The target is holo-[acyl-carrier-protein] synthase from Clostridia, an enzyme that attaches the phosphopantetheine arm to acyl carrier protein.

Target sequence: MIKGLGCDVCAISRMQKALEDSRFTDRFFTEYERGYIGARKNAAQTAAGIFAAKEAFVKALGTGFGPLGTRDIGIRHNEKGAPYYETTEKMLSAMAEAGAIRALLSVSHDGDTAMAVCILDDGA

The binder is a nanobody of 115 residues, numbered sequentially along the chain rather than by an antibody scheme.

Starting design: QVQLQESGGGLVQAGGSLRLSCAASGSLLSDDIFTWYRQAPGKQREWVATMFKGDRTKYASSVEGRFTLSRDNAKNTVYLQMNSLKPEDTAVYYCNLLRDREPYWGQGTQVTVSS

The site comprises a target helix bearing E89, L92, S93, A96 and E97, strand residues Y84, I101 and R102, and nearby loops. The nanobody meets it with all three CDR loops and part of its framework. Every structure and binding outcome here is computed, not measured.

## Candidate 1: K58→Y

Q: Is K58→Y predicted to weaken or strengthen binding to the target?

A: Weaken. In CDR2, K58 only grazes the target's S93 and E97, and the tyrosine variant cannot be placed reliably. Losing a positive charge near E97 may be the cost.

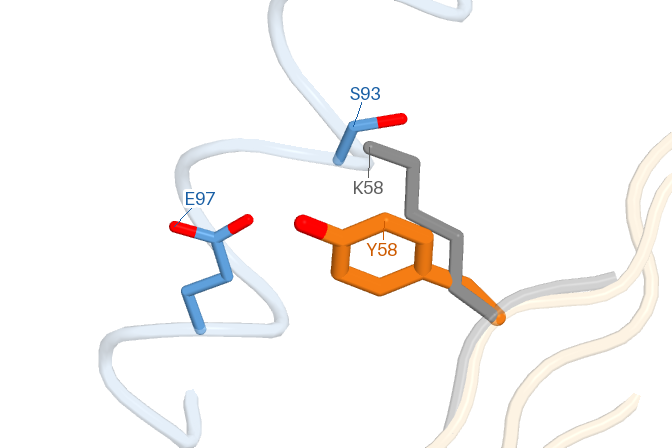
K58→Y overlaid on the earlier pose near S93 and E97, with the old side chain gray, the new one orange and target residues blue. In every panel, a dashed line is a polar contact in that particular model; the text counts only contacts that most of the models share.

## Candidate 2: L98→R

Q: Does L98→R reduce the binder's predicted affinity?

A: No, it raises it greatly. In CDR3, leucine hardly reaches the target's L92 and I101. Arginine packs against both and hydrogen-bonds to T87 and the I101 backbone, so its long stem and polar tip both seem useful. In the framework, Y37 gains a hydrogen bond to the backbone of target A96, while W105 loses its hydrogen bond and packing with target G123. The mutation is carried forward.

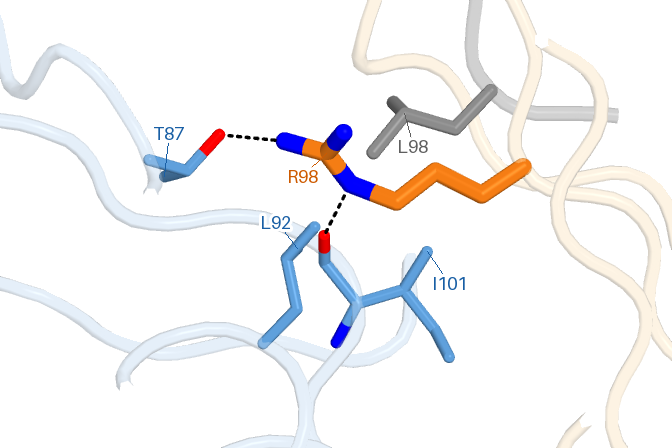
L98→R with target T87, L92 and I101.

## Candidate 3: R101→S

Q: Consider R101→S. Does it raise, lower or preserve predicted binding?

A: It lowers it sharply. The binder's R101, in CDR3, rests against the target's Y84. With serine, no dependable pose emerges, perhaps because it is too short to cover the ring.

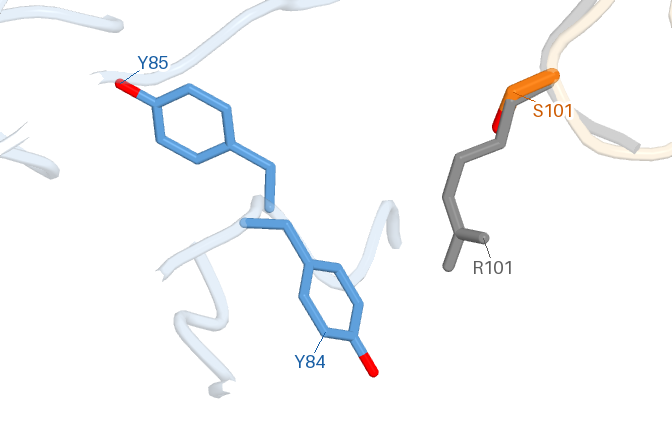
R101→S overlaid on the earlier pose near target Y84 and Y85.

## Candidate 4: F52→K

Q: Does F52→K weaken or strengthen modelled binding?

A: It weakens it greatly. In CDR2, F52 lies against E89, L92 and S93 on the target helix. Lysine leaves the binder's position uncertain, and a flexible, charged chain is probably a poor substitute for a broad nonpolar ring.

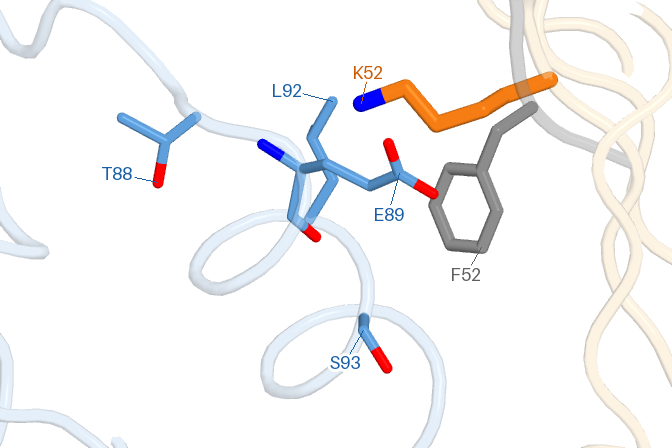
F52→K overlaid on the earlier pose near target E89, L92 and S93.

## Candidate 5: K58→N

Q: Is K58→N expected to reduce affinity?

A: Yes, by a lot. In the best design so far, K58 now hydrogen-bonds to the target's S93 and forms a salt bridge with E97. The asparagine variant has no reliable pose. Like tyrosine, it lacks the charge to pair with E97, which may explain both results.

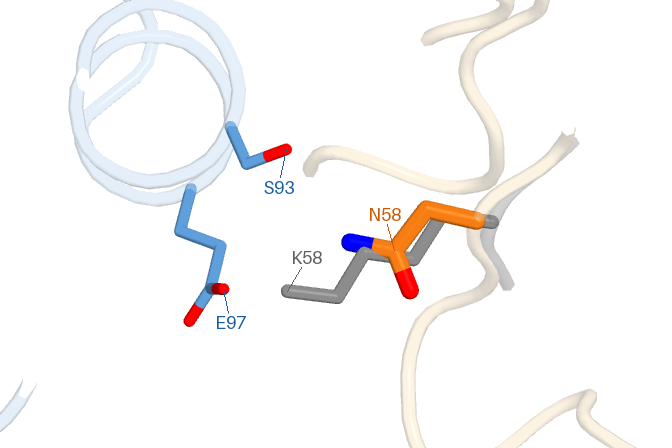
K58→N with target S93 and E97.

## Candidate 6: F52→R

Q: Consider F52→R. Does predicted binding rise, fall or hold?

A: It falls steeply. The ring's packing on target E89, L92 and S93 gives way to an uncertain complex. Although E89 is acidic, both positive replacements fare badly, suggesting that nonpolar packing matters more here.

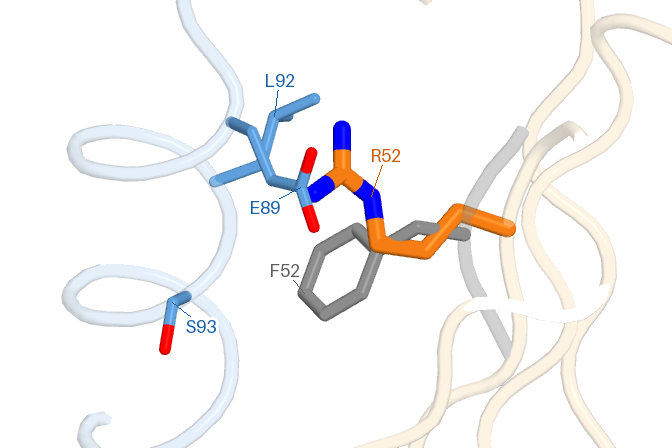
F52→R overlaid on the earlier pose near target E89, L92 and S93.

## Candidate 7: R56→K

Q: Should R56→K weaken or strengthen binding, according to the prediction?

A: Weaken, and severely. In CDR2, R56 packs against the target's E89 and forms a salt bridge with it. Lysine keeps the charge yet yields no trustworthy pose. Arginine's reach and flat tip, which can engage both carboxylate oxygens, may be what counts.

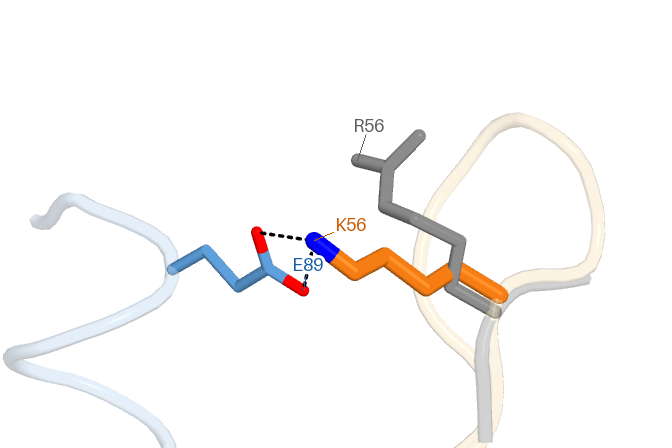
R56→K with target E89.

## Candidate 8: R98→D

Q: Does R98→D reduce computed affinity?

A: Yes, drastically. R98 supplies hydrogen bonds to target T87 and the I101 backbone, plus packing on L92 and I101. The aspartate variant cannot be positioned with confidence, plausibly because a short acid can neither span this space nor donate those bonds.

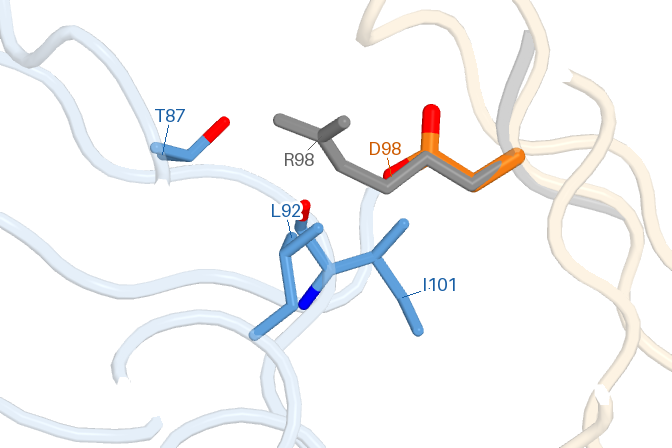
R98→D overlaid on the earlier pose near target T87, L92 and I101.

## Candidate 9: R56→D

Q: Take R56→D. Is it predicted to raise, lower or preserve binding?

A: To lower it greatly. The salt bridge partner of the target's E89 becomes an acid, and the pose becomes unreliable. Repulsion may contribute, though the lysine result suggests that losing arginine is costly enough.

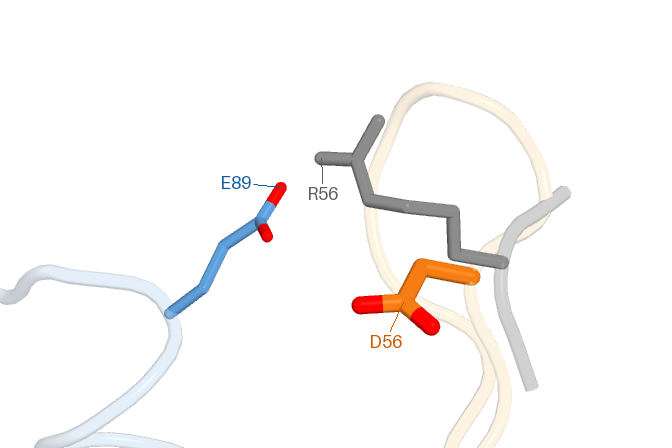
R56→D with target E89.

## Candidate 10: P103→G

Q: Does P103→G weaken or strengthen predicted binding?

A: Neither; it stays about level. In CDR3, proline packs on the target's I101, R102 and G123, whereas glycine only brushes I101 and G123. Binder Y37 also loses its packing on I101, R98 its bond to T87, and R101 its contact with Y84. These losses do not explain the steady outcome. The best design so far keeps proline.

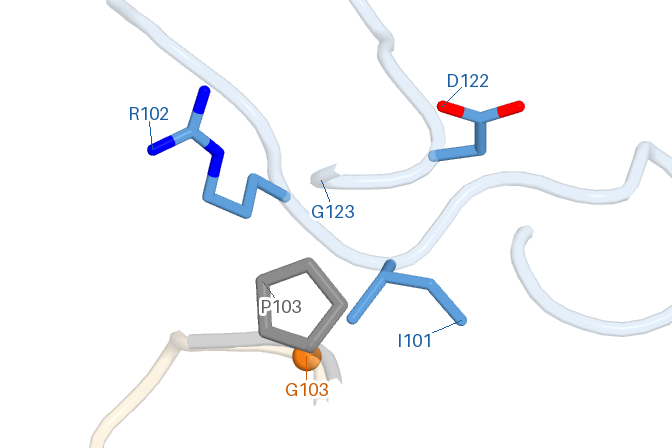
P103→G with target I101, R102, D122 and G123.

## Candidate 11: R101→T

Q: Does R101→T reduce expected affinity?

A: Yes, heavily. Arginine lies against the target's Y84, while threonine gives no convincing pose. It is short and polar like serine, so insufficient reach is again a reasonable inference.

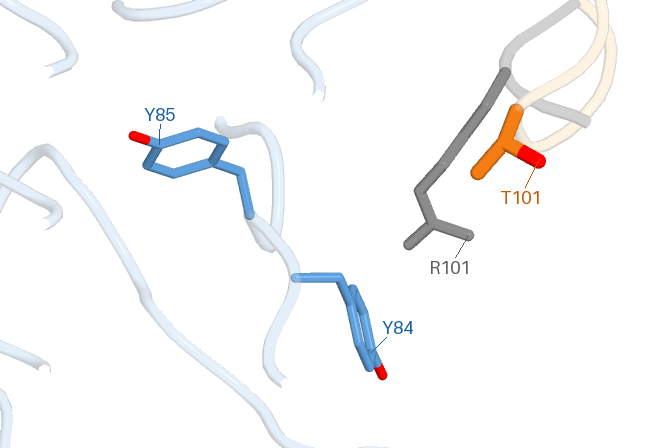
R101→T with target Y84 and Y85.

## Candidate 12: R98→E

Q: Consider R98→E. Does it raise, lower or preserve modelled binding?

A: It lowers it greatly, and the binder's placement becomes doubtful. Glutamate is longer than aspartate, but it probably still cannot replace arginine as a hydrogen-bond donor to target T87 and the I101 backbone.

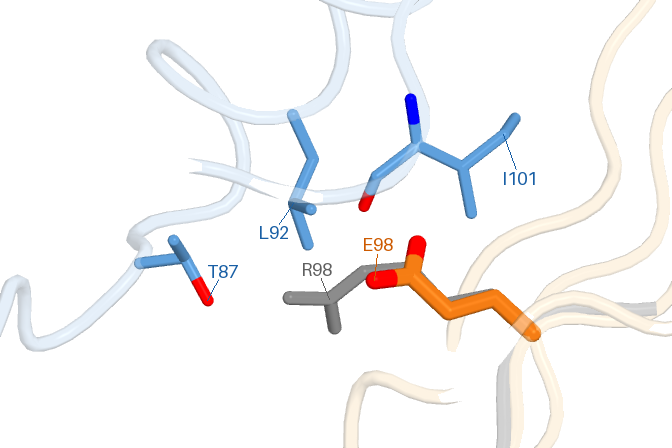
R98→E overlaid on the earlier pose near target T87, L92 and I101.

## Candidate 13: N96→V

Q: Is N96→V predicted to weaken or strengthen binding?

A: Strengthen. At this CDR3 position, both asparagine and valine pack on the target's I101. The contact is the same, but a nonpolar side chain likely suits isoleucine better than an amide that must shed water. V96 joins R98 in the best design so far.

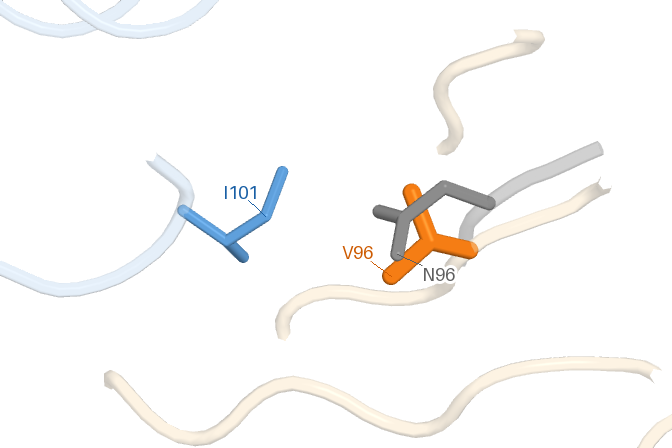
N96→V with target I101.

## Candidate 14: R101→L

Q: Does R101→L reduce predicted affinity?

A: Yes, it does. Leucine still packs on the target's Y84, so the contacts alone do not account for the drop. Arginine's length or charge may suit the aromatic ring better than leucine, serine or threonine can.

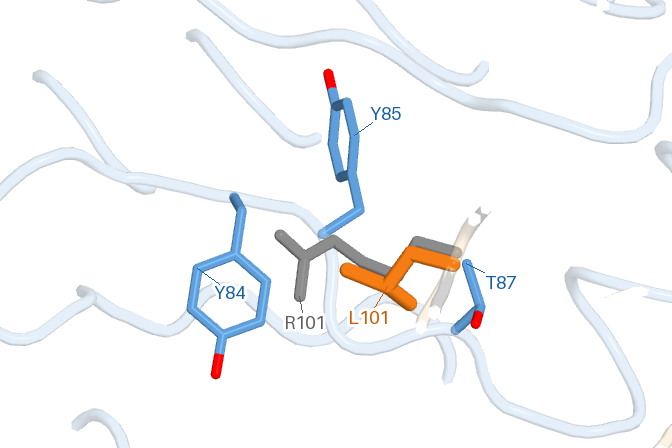
R101→L with target Y84, Y85 and T87.

## Candidate 15: I33→V

Q: Take I33→V. Does computed binding rise, fall or hold?

A: It rises. In CDR1, isoleucine packs against the target's L92, which the smaller valine scarcely reaches. Less contact does not explain a gain, though valine might leave neighbouring side chains more room. The mutation is kept.

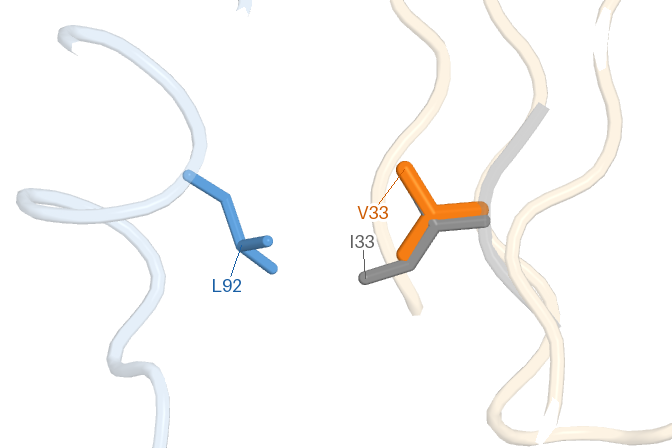
I33→V with target L92.

## Candidate 16: R98→Q

Q: Does R98→Q weaken or strengthen predicted binding?

A: It weakens it greatly. Glutamine keeps the packing and backbone hydrogen bond at target I101, but loses the bond to T87 and the packing on T87 and L92. Engaging I101 alone appears insufficient, and R98 stays.

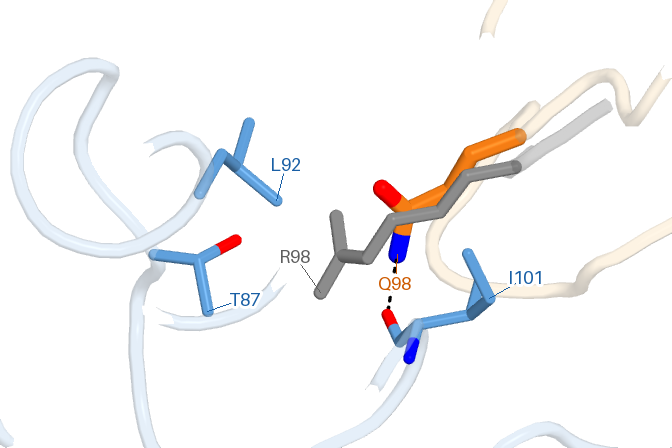
R98→Q with target T87, L92 and I101.

## The resulting design

The best design overall carries I33→V/N96→V/L98→R. Its interface is modelled with confidence, and its predicted binding is far better than that of the start.

Final sequence: QVQLQESGGGLVQAGGSLRLSCAASGSLLSDDVFTWYRQAPGKQREWVATMFKGDRTKYASSVEGRFTLSRDNAKNTVYLQMNSLKPEDTAVYYCVLRRDREPYWGQGTQVTVSS

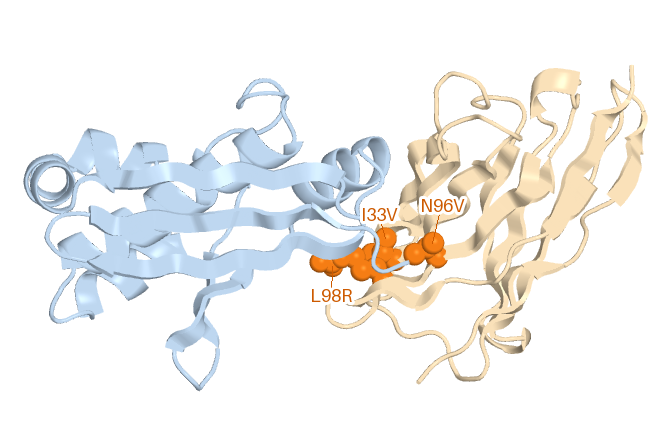
The final complex, with the target pale blue, the binder pale orange and side chains that differ from the start as orange spheres.

## What this target wants

Above all, the predictions favor arginine at binder position 98, bridging target T87, L92 and I101. Along the target helix, they favor an aromatic F52 against E89, L92 and S93, R56 paired with E89, and K58 reaching S93 and E97. They also prefer R101 against target Y84, a small nonpolar V96 against I101, and valine over isoleucine at binder position 33. Position 103 tolerates glycine.

Other modelled contacts go untested by mutation. Binder Y37 and W47 cover the target from A96 to I101, and W105 meets D122 and A124. Binder E102 pairs with target R102, and binder R45 with D122, though R45 also lies near the like-charged K3.

The predictions disfavor acids, glutamine or leucine at binder position 98, positive residues at 52, uncharged replacements at 58, and shorter side chains at 101. At 56, they argue against aspartate and even lysine: matching the target's charge does not appear to be enough without the shape and reach of arginine.